# A nanobody interface on a tetratricopeptide repeat protein

The surface covered by this nanobody belonged to a tetratricopeptide repeat protein from a Planctomycetota bacterium. It spanned several helices and their connecting loops, with aromatic and aliphatic side chains lying among acidic ones.

Target sequence: MPTIDEIQDLLRKEPGDVFLNYSLAMVQKKEGLDDEALASFDRCIELEPDYIAAWFHKGMFLAALGETEKAKAVLEAGIERARGCGDEHALGEMSEFLATLHA

Starting nanobody: QVQLAETGGGLVQPGGARTLSCAASESISKIDIMGWYRQAPGKPRELVAEIIRNGYISYGDSLKGRFTISRDNAANTVNLQMNNLAPEDTALYYCNAFAVRGTSEYEYWGQGTQVTVSS

Predicted structure:
Amino acid sequence: MPTIDEIQDLLRKEPGDVFLNYSLAMVQKKEGLDDEALASFDRCIELEPDYIAAWFHKGMFLAALGETEKAKAVLEAGIERARGCGDEHALGEMSEFLATLHA
Amino acid sequence: QVQLAETGGGLVQPGGARTLSCAASESISKIDIMGWYRQAPGKPRELVAEIIRNGYISYGDSLKGRFTISRDNAANTVNLQMNNLAPEDTALYYCNAFAVRGTSEYEYWGQGTQVTVSS
């Protein structure tokens, strides 16, 4: 995976690339740039609402940050997107994680 | 599952050229990154070149304009043109693909094709 700087250089040329915004979010999350990572996940969802990985990873990240109600809301929305796409594996994975938050 | 098949390796004279080809088992338009890596004996695997679905290309530093990566949508291949080859370019060259699918990230590797530059 490229560094944050490399991804940002690419995004200056192609700001609407959903994969680059997702990659930025994942590296920002790994490096502890919490607000930036969440904003980058939101950019993915804005660009491509059916980009399921962005919903899932944002939801898990919110849960890890202790934002449980926000995590539930994001996961519920992502589940509806996965259902709409017919992606039963993604639907199941997100539903399983969401269930852990109700316990 | 994306399957990757490399062709084009072999023995080449110093200063020579060679084109490697990587065929993918599904449309390359649905793969987020495709690229070429190489590994010489006793050395770590290193990036040679990669191309992102949007067309952006990056190259490994050691390759300084001698190598060119391209997509051929009609053949569904990603190709590596190598020019001015030297013995230090001798390595096993691997095709690599990366795709985000559903909730997950996937990485795929070919079996590799040997390029040997005679000394």
């Amino acid at each position: 995976m490229p560094t944050i700087d490399e991804i940002q250089d690419l995004l200056r040329k192609e700001p609407g690339d959903v994969f680059l915004n997702y990659s930025l979010a994942m590296v920002q999350k790994k490096e502890g740039l919490d607000d930036e990572a969440l904003a980058s996940f939101d950019r993915c969802i804005e660009l491509e609402p059916d980009y399921i990985a962005a919903w899932f990873h944002k939801g898990m990240f919110l849960a890890a940050l202790g934002e449980t109600e926000k995590a539930k809301a994001v996961l519920e929305a992502g589940i509806e997107r996965a259902r709409g796409c017919g992606d039963e594996h993604a639907l199941g994975e997100m539903s399983e994680f969401l269930a852990t938050l109700h316990a | 599952q994306v399957q990757l098949a490399e062709t084009g390796g072999g023995l080449v004279q110093p200063g020579g050229a060679r084109t490697l080809s990587c065929a993918a088992s599904e449309s390359i338009s649905k793969i987020d990154i495709m690229g070429w890596y190489r590994q010489a004996p006793g050395k770590p695997r290193e990036l040679v070149a990669e191309i992102i679905r949007n067309g952006y290309i990056s190259y490994g530093d050691s390759l300084k304009g001698r190598f060119t990566i391209s997509r051929d949508n009609a053949a569904n291949t990603v190709n590596l043109q190598m020019n001015n080859l030297a013995p230090e370019d001798t390595a096993l060259y691997y095709c690599n693909a990366f795709a985000v699918r559903g909730t997950s990230e996937y990485e795929y590797w070919g079996q590799g094709t040997q390029v040997t530059v005679s000394s």

Nothing was tested in the laboratory; all structures and effects on binding were computed. Residues were numbered sequentially along each chain, without an antibody numbering scheme. Each variant was made from the best design so far, termed the parent, and compared with it.

At the start, binder Asp32 and Ile33 in CDR1 and Phe98 and Val100 in CDR3 gathered around target Phe19. CDR2 faced target Leu10, Lys13, Glu14 and Asp17, while CDR3 extended to target Ala53, Phe56 and Glu93.

## The Asp17 loop and neighbouring aromatics

The first variant combined N54Y in CDR2 with E105V in CDR3 and ranked worse. In the parent, Asn54 had hydrogen-bonded to target Asp17, and Glu105 to target Tyr22. The variant could not be placed reliably on the target, and the effects of its edits could not be separated.

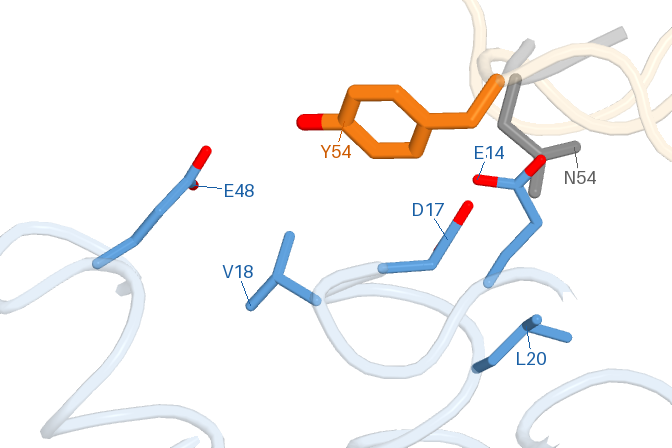
N54Y near target Glu14 and Asp17, with the old side chain in gray, the new in orange and target residues in blue. Only one of the repeated predictions is pictured each time, with dashes for its possible hydrogen bonds; the discussion ignores those that don't recur across predictions.

N54V alone was predicted to boost binding. Valine gave up the hydrogen bond to target Asp17 and instead rested against both Asp17 and Glu14. A compact nonpolar side chain may have fitted here at a lower cost in shedding water than the amide. This variant became the parent.

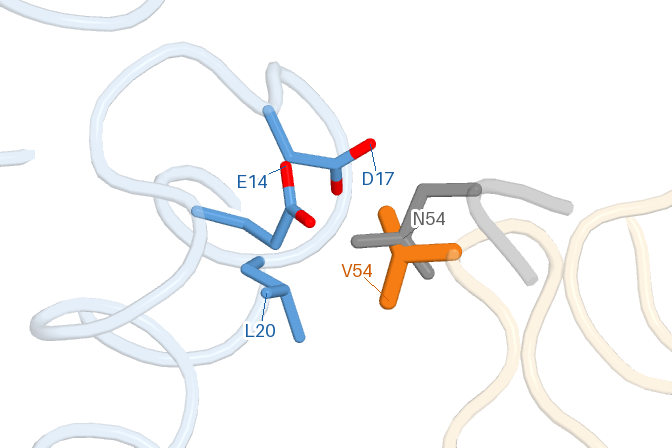
N54V beside target Glu14, Asp17 and Leu20.

With D32L in CDR1, computed binding went down sharply. Asp32 had lain against target Phe19, seemingly a natural partner for leucine, yet no dependable complex emerged. The contacts did not explain the loss.

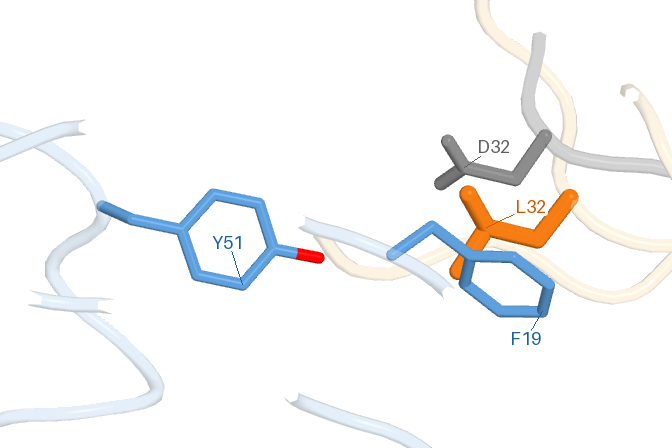
D32L with target Phe19 and Tyr51.

F98Y in CDR3 left the ranking essentially unchanged and was not kept. Either ring met target Phe19, and the added hydroxyl found no partner.

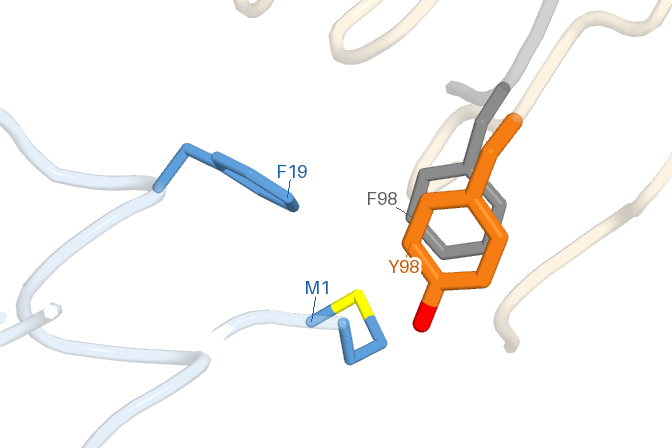
F98Y near target Met1 and Phe19.

## CDR3 against Phe56 and Glu93

T103L came out far behind in the prediction. Binder Thr103 had touched target Phe56 and Ala90 while hydrogen-bonding to Glu93 and, through its backbone, to His57. Leucine kept the nonpolar contacts but lost both bonds, suggesting that added bulk could not replace them.

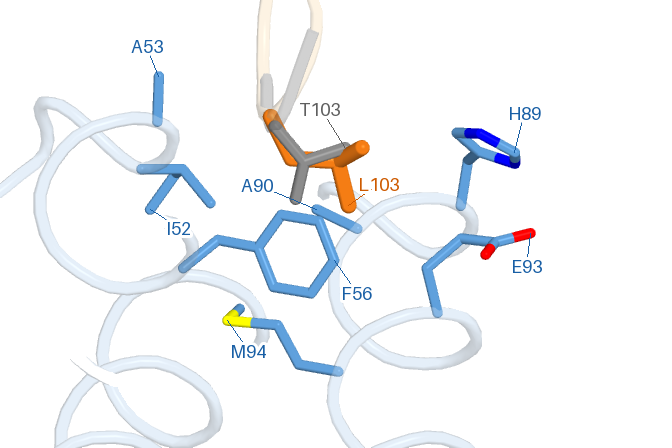
T103L among target Phe56, Ala90 and Glu93.

T103V was expected to hurt binding. Valine, nearly threonine's shape but without its hydroxyl, contacted target Phe56, Ala90, Glu93 and Met94 and formed neither hydrogen bond. Matching the size was apparently not enough.

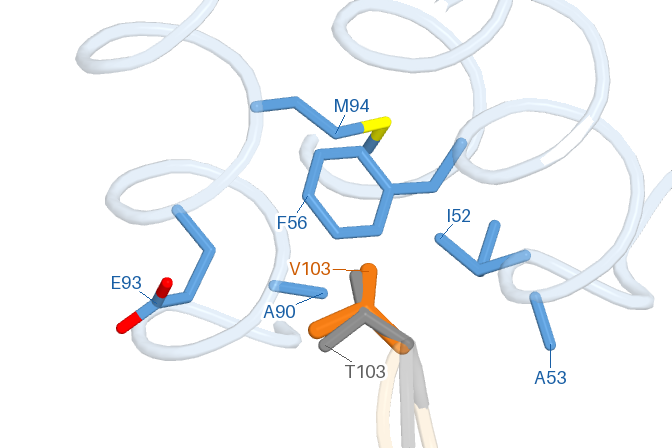
T103V among target Phe56, Ala90, Glu93 and Met94.

## The CDR2 and CDR3 faces

A variant carrying D32K, I52P, Y56V and G102R ranked far worse and had no reliable binding mode. In the parent, Asp32 and Ile52 had met target Phe19, Tyr56 had met target Leu10, and Gly102 had hydrogen-bonded backbone to backbone with target Ala53. Arginine may have crowded that close approach, although any of the edits could have contributed.

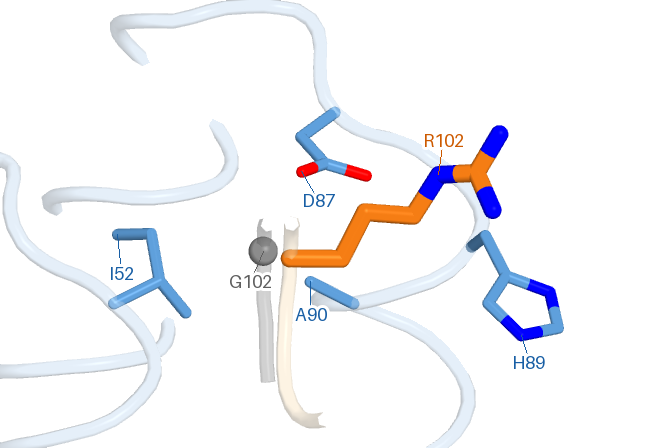
G102R near target Asp87, His89 and Ala90.

Pairing the reversion V54N with Y56H was predicted to diminish binding. His56 still reached target Leu10, but Asn54 touched only target Glu14, whereas valine had also touched Asp17. This agreed with the earlier preference for valine, leaving histidine's share unknown.

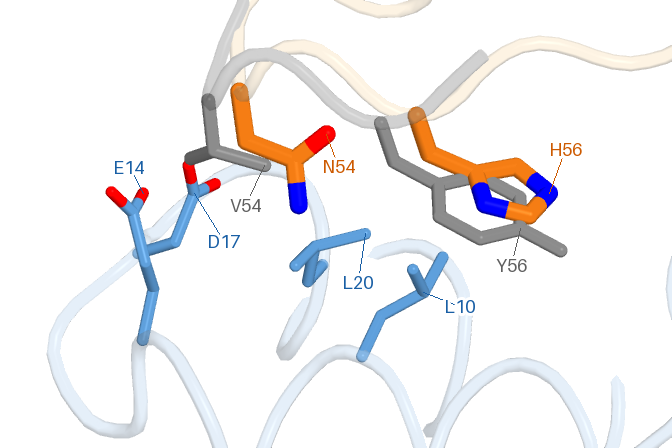
V54N and Y56H with target Leu10, Glu14 and Asp17.

Computed binding fell steeply with V54P, Y56F, V100I and G102T together. The nanobody shifted, forming new contacts at the target's N terminus. Phe56 and Ile100 remained engaged, but Pro54 lost steady contact, Thr102 lacked glycine's backbone bond to target Ala53, and Glu105 left target Tyr22. The new contacts seemingly could not compensate.

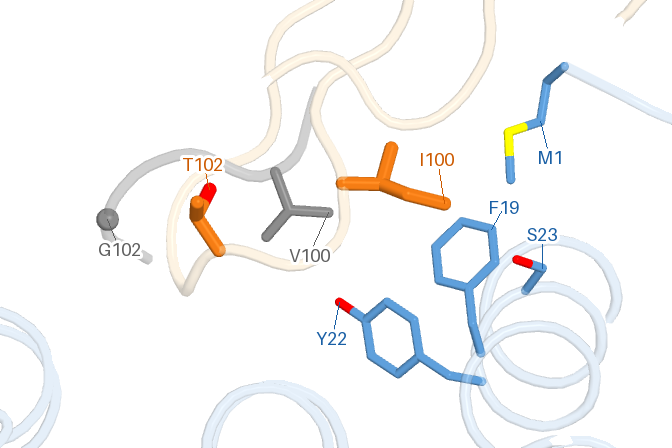
V100I and G102T near target Met1, Phe19 and Tyr22, with the old binder superimposed on the new pose.

## Around Phe19 and Tyr22

E105Y in CDR3 came out behind in the prediction. Glutamate had contacted and hydrogen-bonded to target Tyr22. Tyrosine lay on target Phe19 instead, and binder Phe98 lost its own contact there, so the two rings may have competed for one surface.

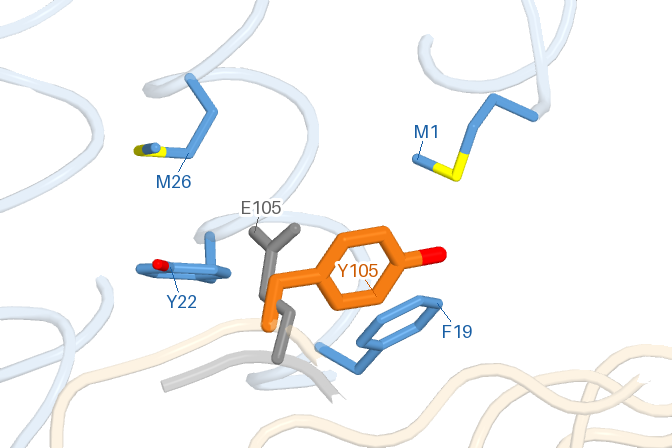
E105Y with target Phe19 and Tyr22.

Together, D32F, I52Y, R53W and T103A were expected to hurt binding greatly. They replaced two neighbours of target Phe19, the arginine that formed a salt bridge with target Asp17, and the threonine bonded to target Glu93. No trustworthy structure resulted to show which change mattered.

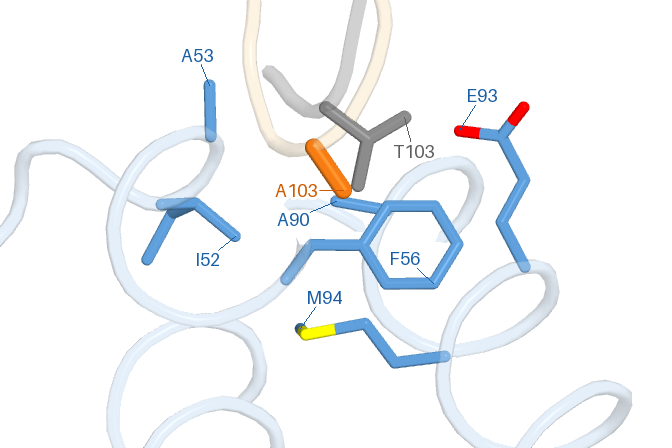
T103A among target Phe56, Ala90 and Glu93.

R53A with V100M ranked far worse, again without a dependable placement. Alanine could not keep the salt bridge to target Asp17. The longer methionine may have fitted poorly where valine had nestled among target Phe19, Tyr22 and Tyr51, but neither edit was tested alone.

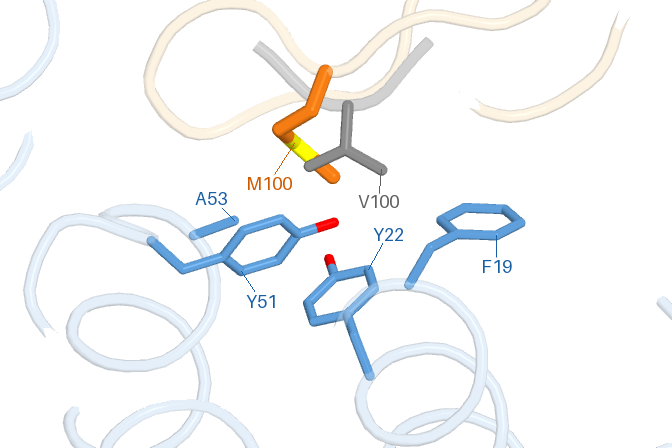
V100M among target Phe19, Tyr22 and Tyr51.

I33L in CDR1 made little difference to predicted binding and was not retained. Leucine kept target Phe19 and added Pro2. Elsewhere CDR2 traded contacts, and binder Glu50 approached the like-charged target Glu6, so gains and losses plausibly cancelled.

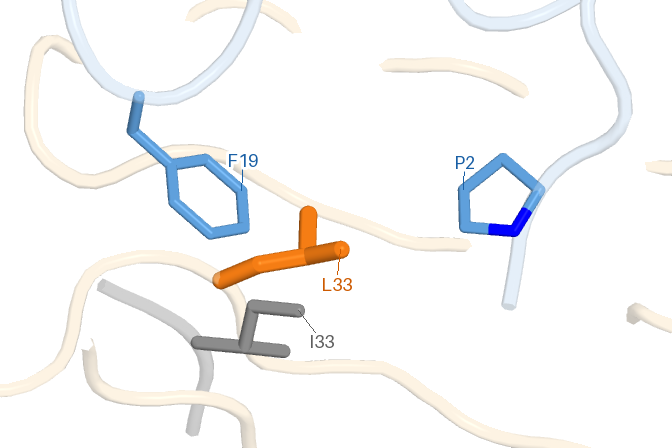
I33L beside target Pro2 and Phe19.

## The Leu10 helix and adjoining surface

Computed binding went down with I33E and Y56F. Phe56 preserved tyrosine's contact with target Leu10, but Glu33 only grazed target Phe19, which binder Ile52 also ceased to touch. Placing a charge beside that nonpolar ring was a plausible cause, though not an isolated one.

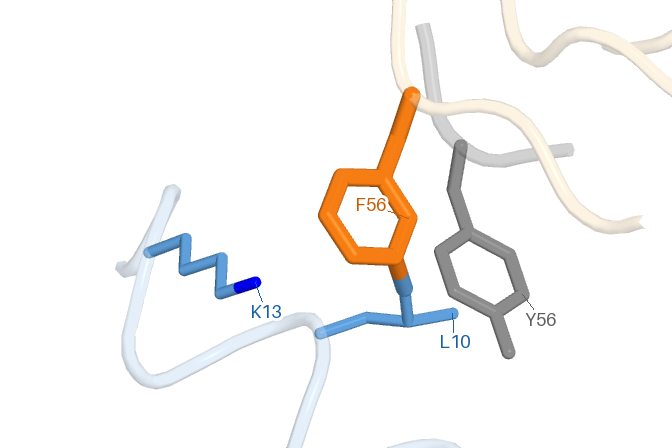
Y56F near target Leu10 and Lys13.

Y56W with F98Y ranked about level with the parent, which stayed in place. Trp56 covered target Pro2 as well as Leu10, and Tyr98 remained on target Phe19. The larger rings appeared to be tolerated without benefit.

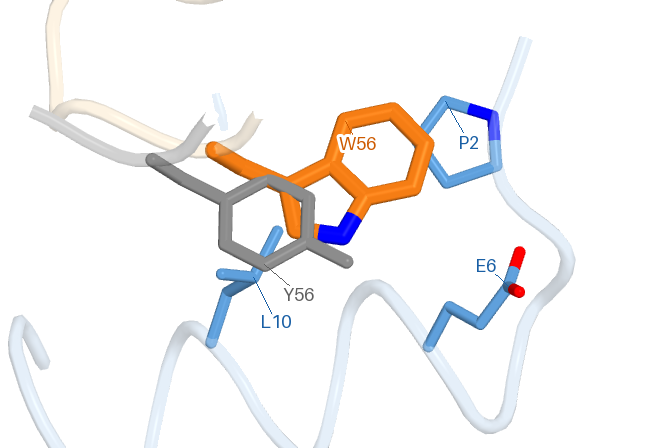
Y56W with target Pro2, Glu6 and Leu10.

I52L in CDR2 with S104G in CDR3 came out ahead in the prediction, and both edits were carried forward. Ile52 had rested on target Phe19, whereas leucine only brushed Leu10 and Leu20. Glycine lost serine's faint contact with target Glu93. These contacts did not account for the gain, although glycine might have eased the loop's conformation.

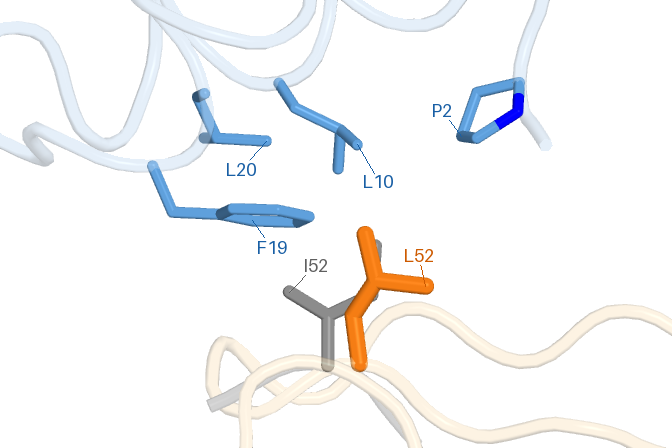
I52L among target Leu10, Phe19 and Leu20.

## The acidic sites at Asp17 and Glu93

The combination of S29F, R53G, V54K and T103V was predicted to diminish binding. Position 29 in CDR1 stayed off the target, and Lys54 took over the salt bridge to target Asp17 from Arg53. Val103 kept the backbone bond to target His57 but lost the bond to Glu93, and binder Glu50 neared target Glu6. T103V, unfavorable alone, probably contributed.

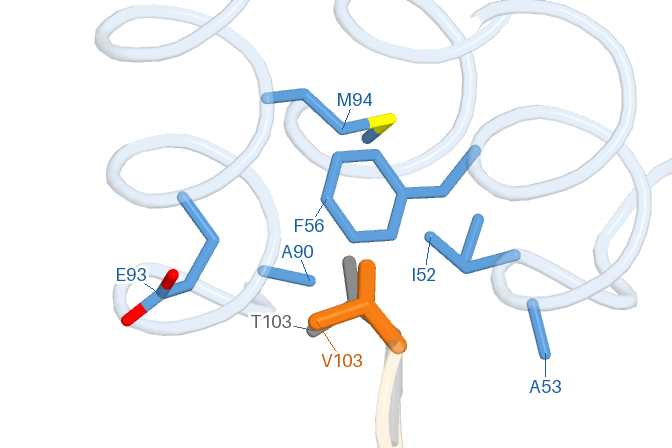
T103V beside target Phe56, Ala90 and Glu93.

The combination of R53G, S58T, F98N and Y106E ranked better and became the parent. It gave up the Arg53 salt bridge to target Asp17, the Phe98 contact with target Phe19 and the Glu105 hydrogen bond to target Tyr22, while Val54 gained target Leu10. Binder positions 58 and 106 had no lasting contact before or after. The lost interactions were evidently dispensable in this setting, but the contacts offered little explanation for the gain, and no single edit could be credited.

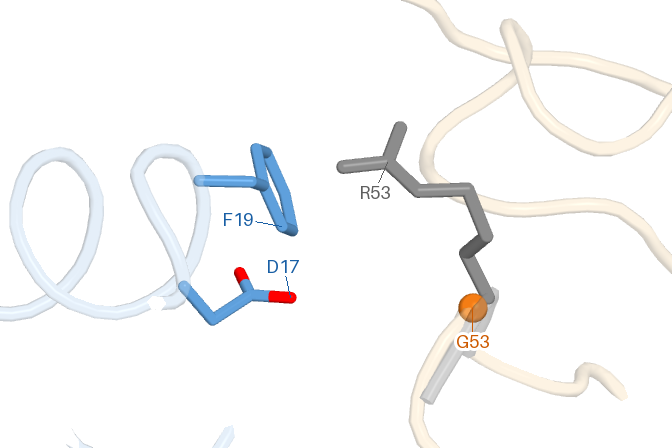
R53G near target Asp17 and Phe19.

V54K with T103S was expected to hurt binding severely. Lys54 exchanged valine's contacts with target Leu10, Glu14 and Leu20 for a backbone hydrogen bond to Asp17, and binder Tyr56 lost target Pro2 and Glu6. Ser103 kept both of threonine's hydrogen bonds but no longer pressed against target Ala90 or Glu93. Poorer packing at either site may have been responsible.

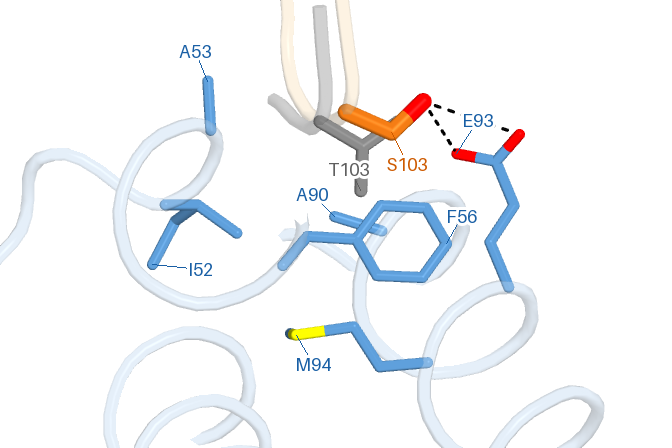
T103S among target Phe56, Ala90 and Glu93.

## The whole interface

The best design carried I52L, R53G, N54V, S58T, F98N, S104G and Y106E. It ranked far better than the start, and its interface was predicted with confidence.

Final nanobody: QVQLAETGGGLVQPGGARTLSCAASESISKIDIMGWYRQAPGKPRELVAEILGVGYITYGDSLKGRFTISRDNAANTVNLQMNNLAPEDTALYYCNANAVRGTGEEEYWGQGTQVTVSS

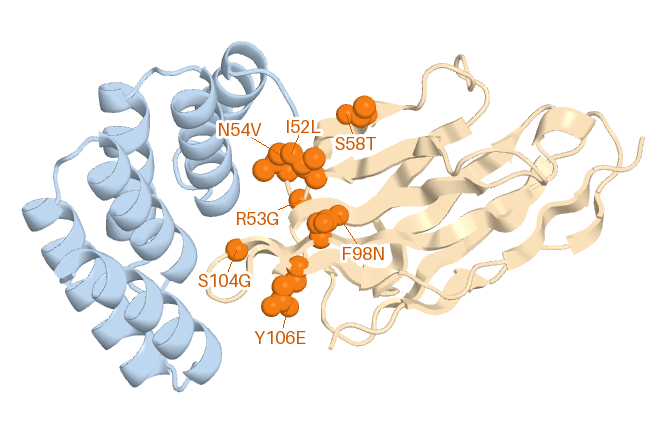
The final complex, with the target in pale blue, the binder in pale orange and side chains that differ from the start as orange spheres.

The predictions favored a binder that surrounded target Phe19 with Asp32 and aliphatic side chains at positions 33, 52 and 100, with Val100 also reaching target Tyr22 and Tyr51. In CDR2 they favored a compact valine at 54, against target Leu10, Glu14 and Leu20, and an aromatic ring at 56, where tyrosine covered target Pro2 and Leu10 and hydrogen-bonded to Glu6. In CDR3 they favored Gly102, whose backbone paired with target Ala53, and Thr103, which combined nonpolar contact with hydrogen bonds to target His57 and Glu93.

Single edits argued against leucine at binder position 32, leucine or valine at 103, and tyrosine at 105. Combined edits argued, less certainly, against a charge at 33 or 54, larger residues at 100 or 102, and serine at 103. Overall, the predictions preferred compact side chains and intact hydrogen bonds at positions 102 and 103 to added bulk.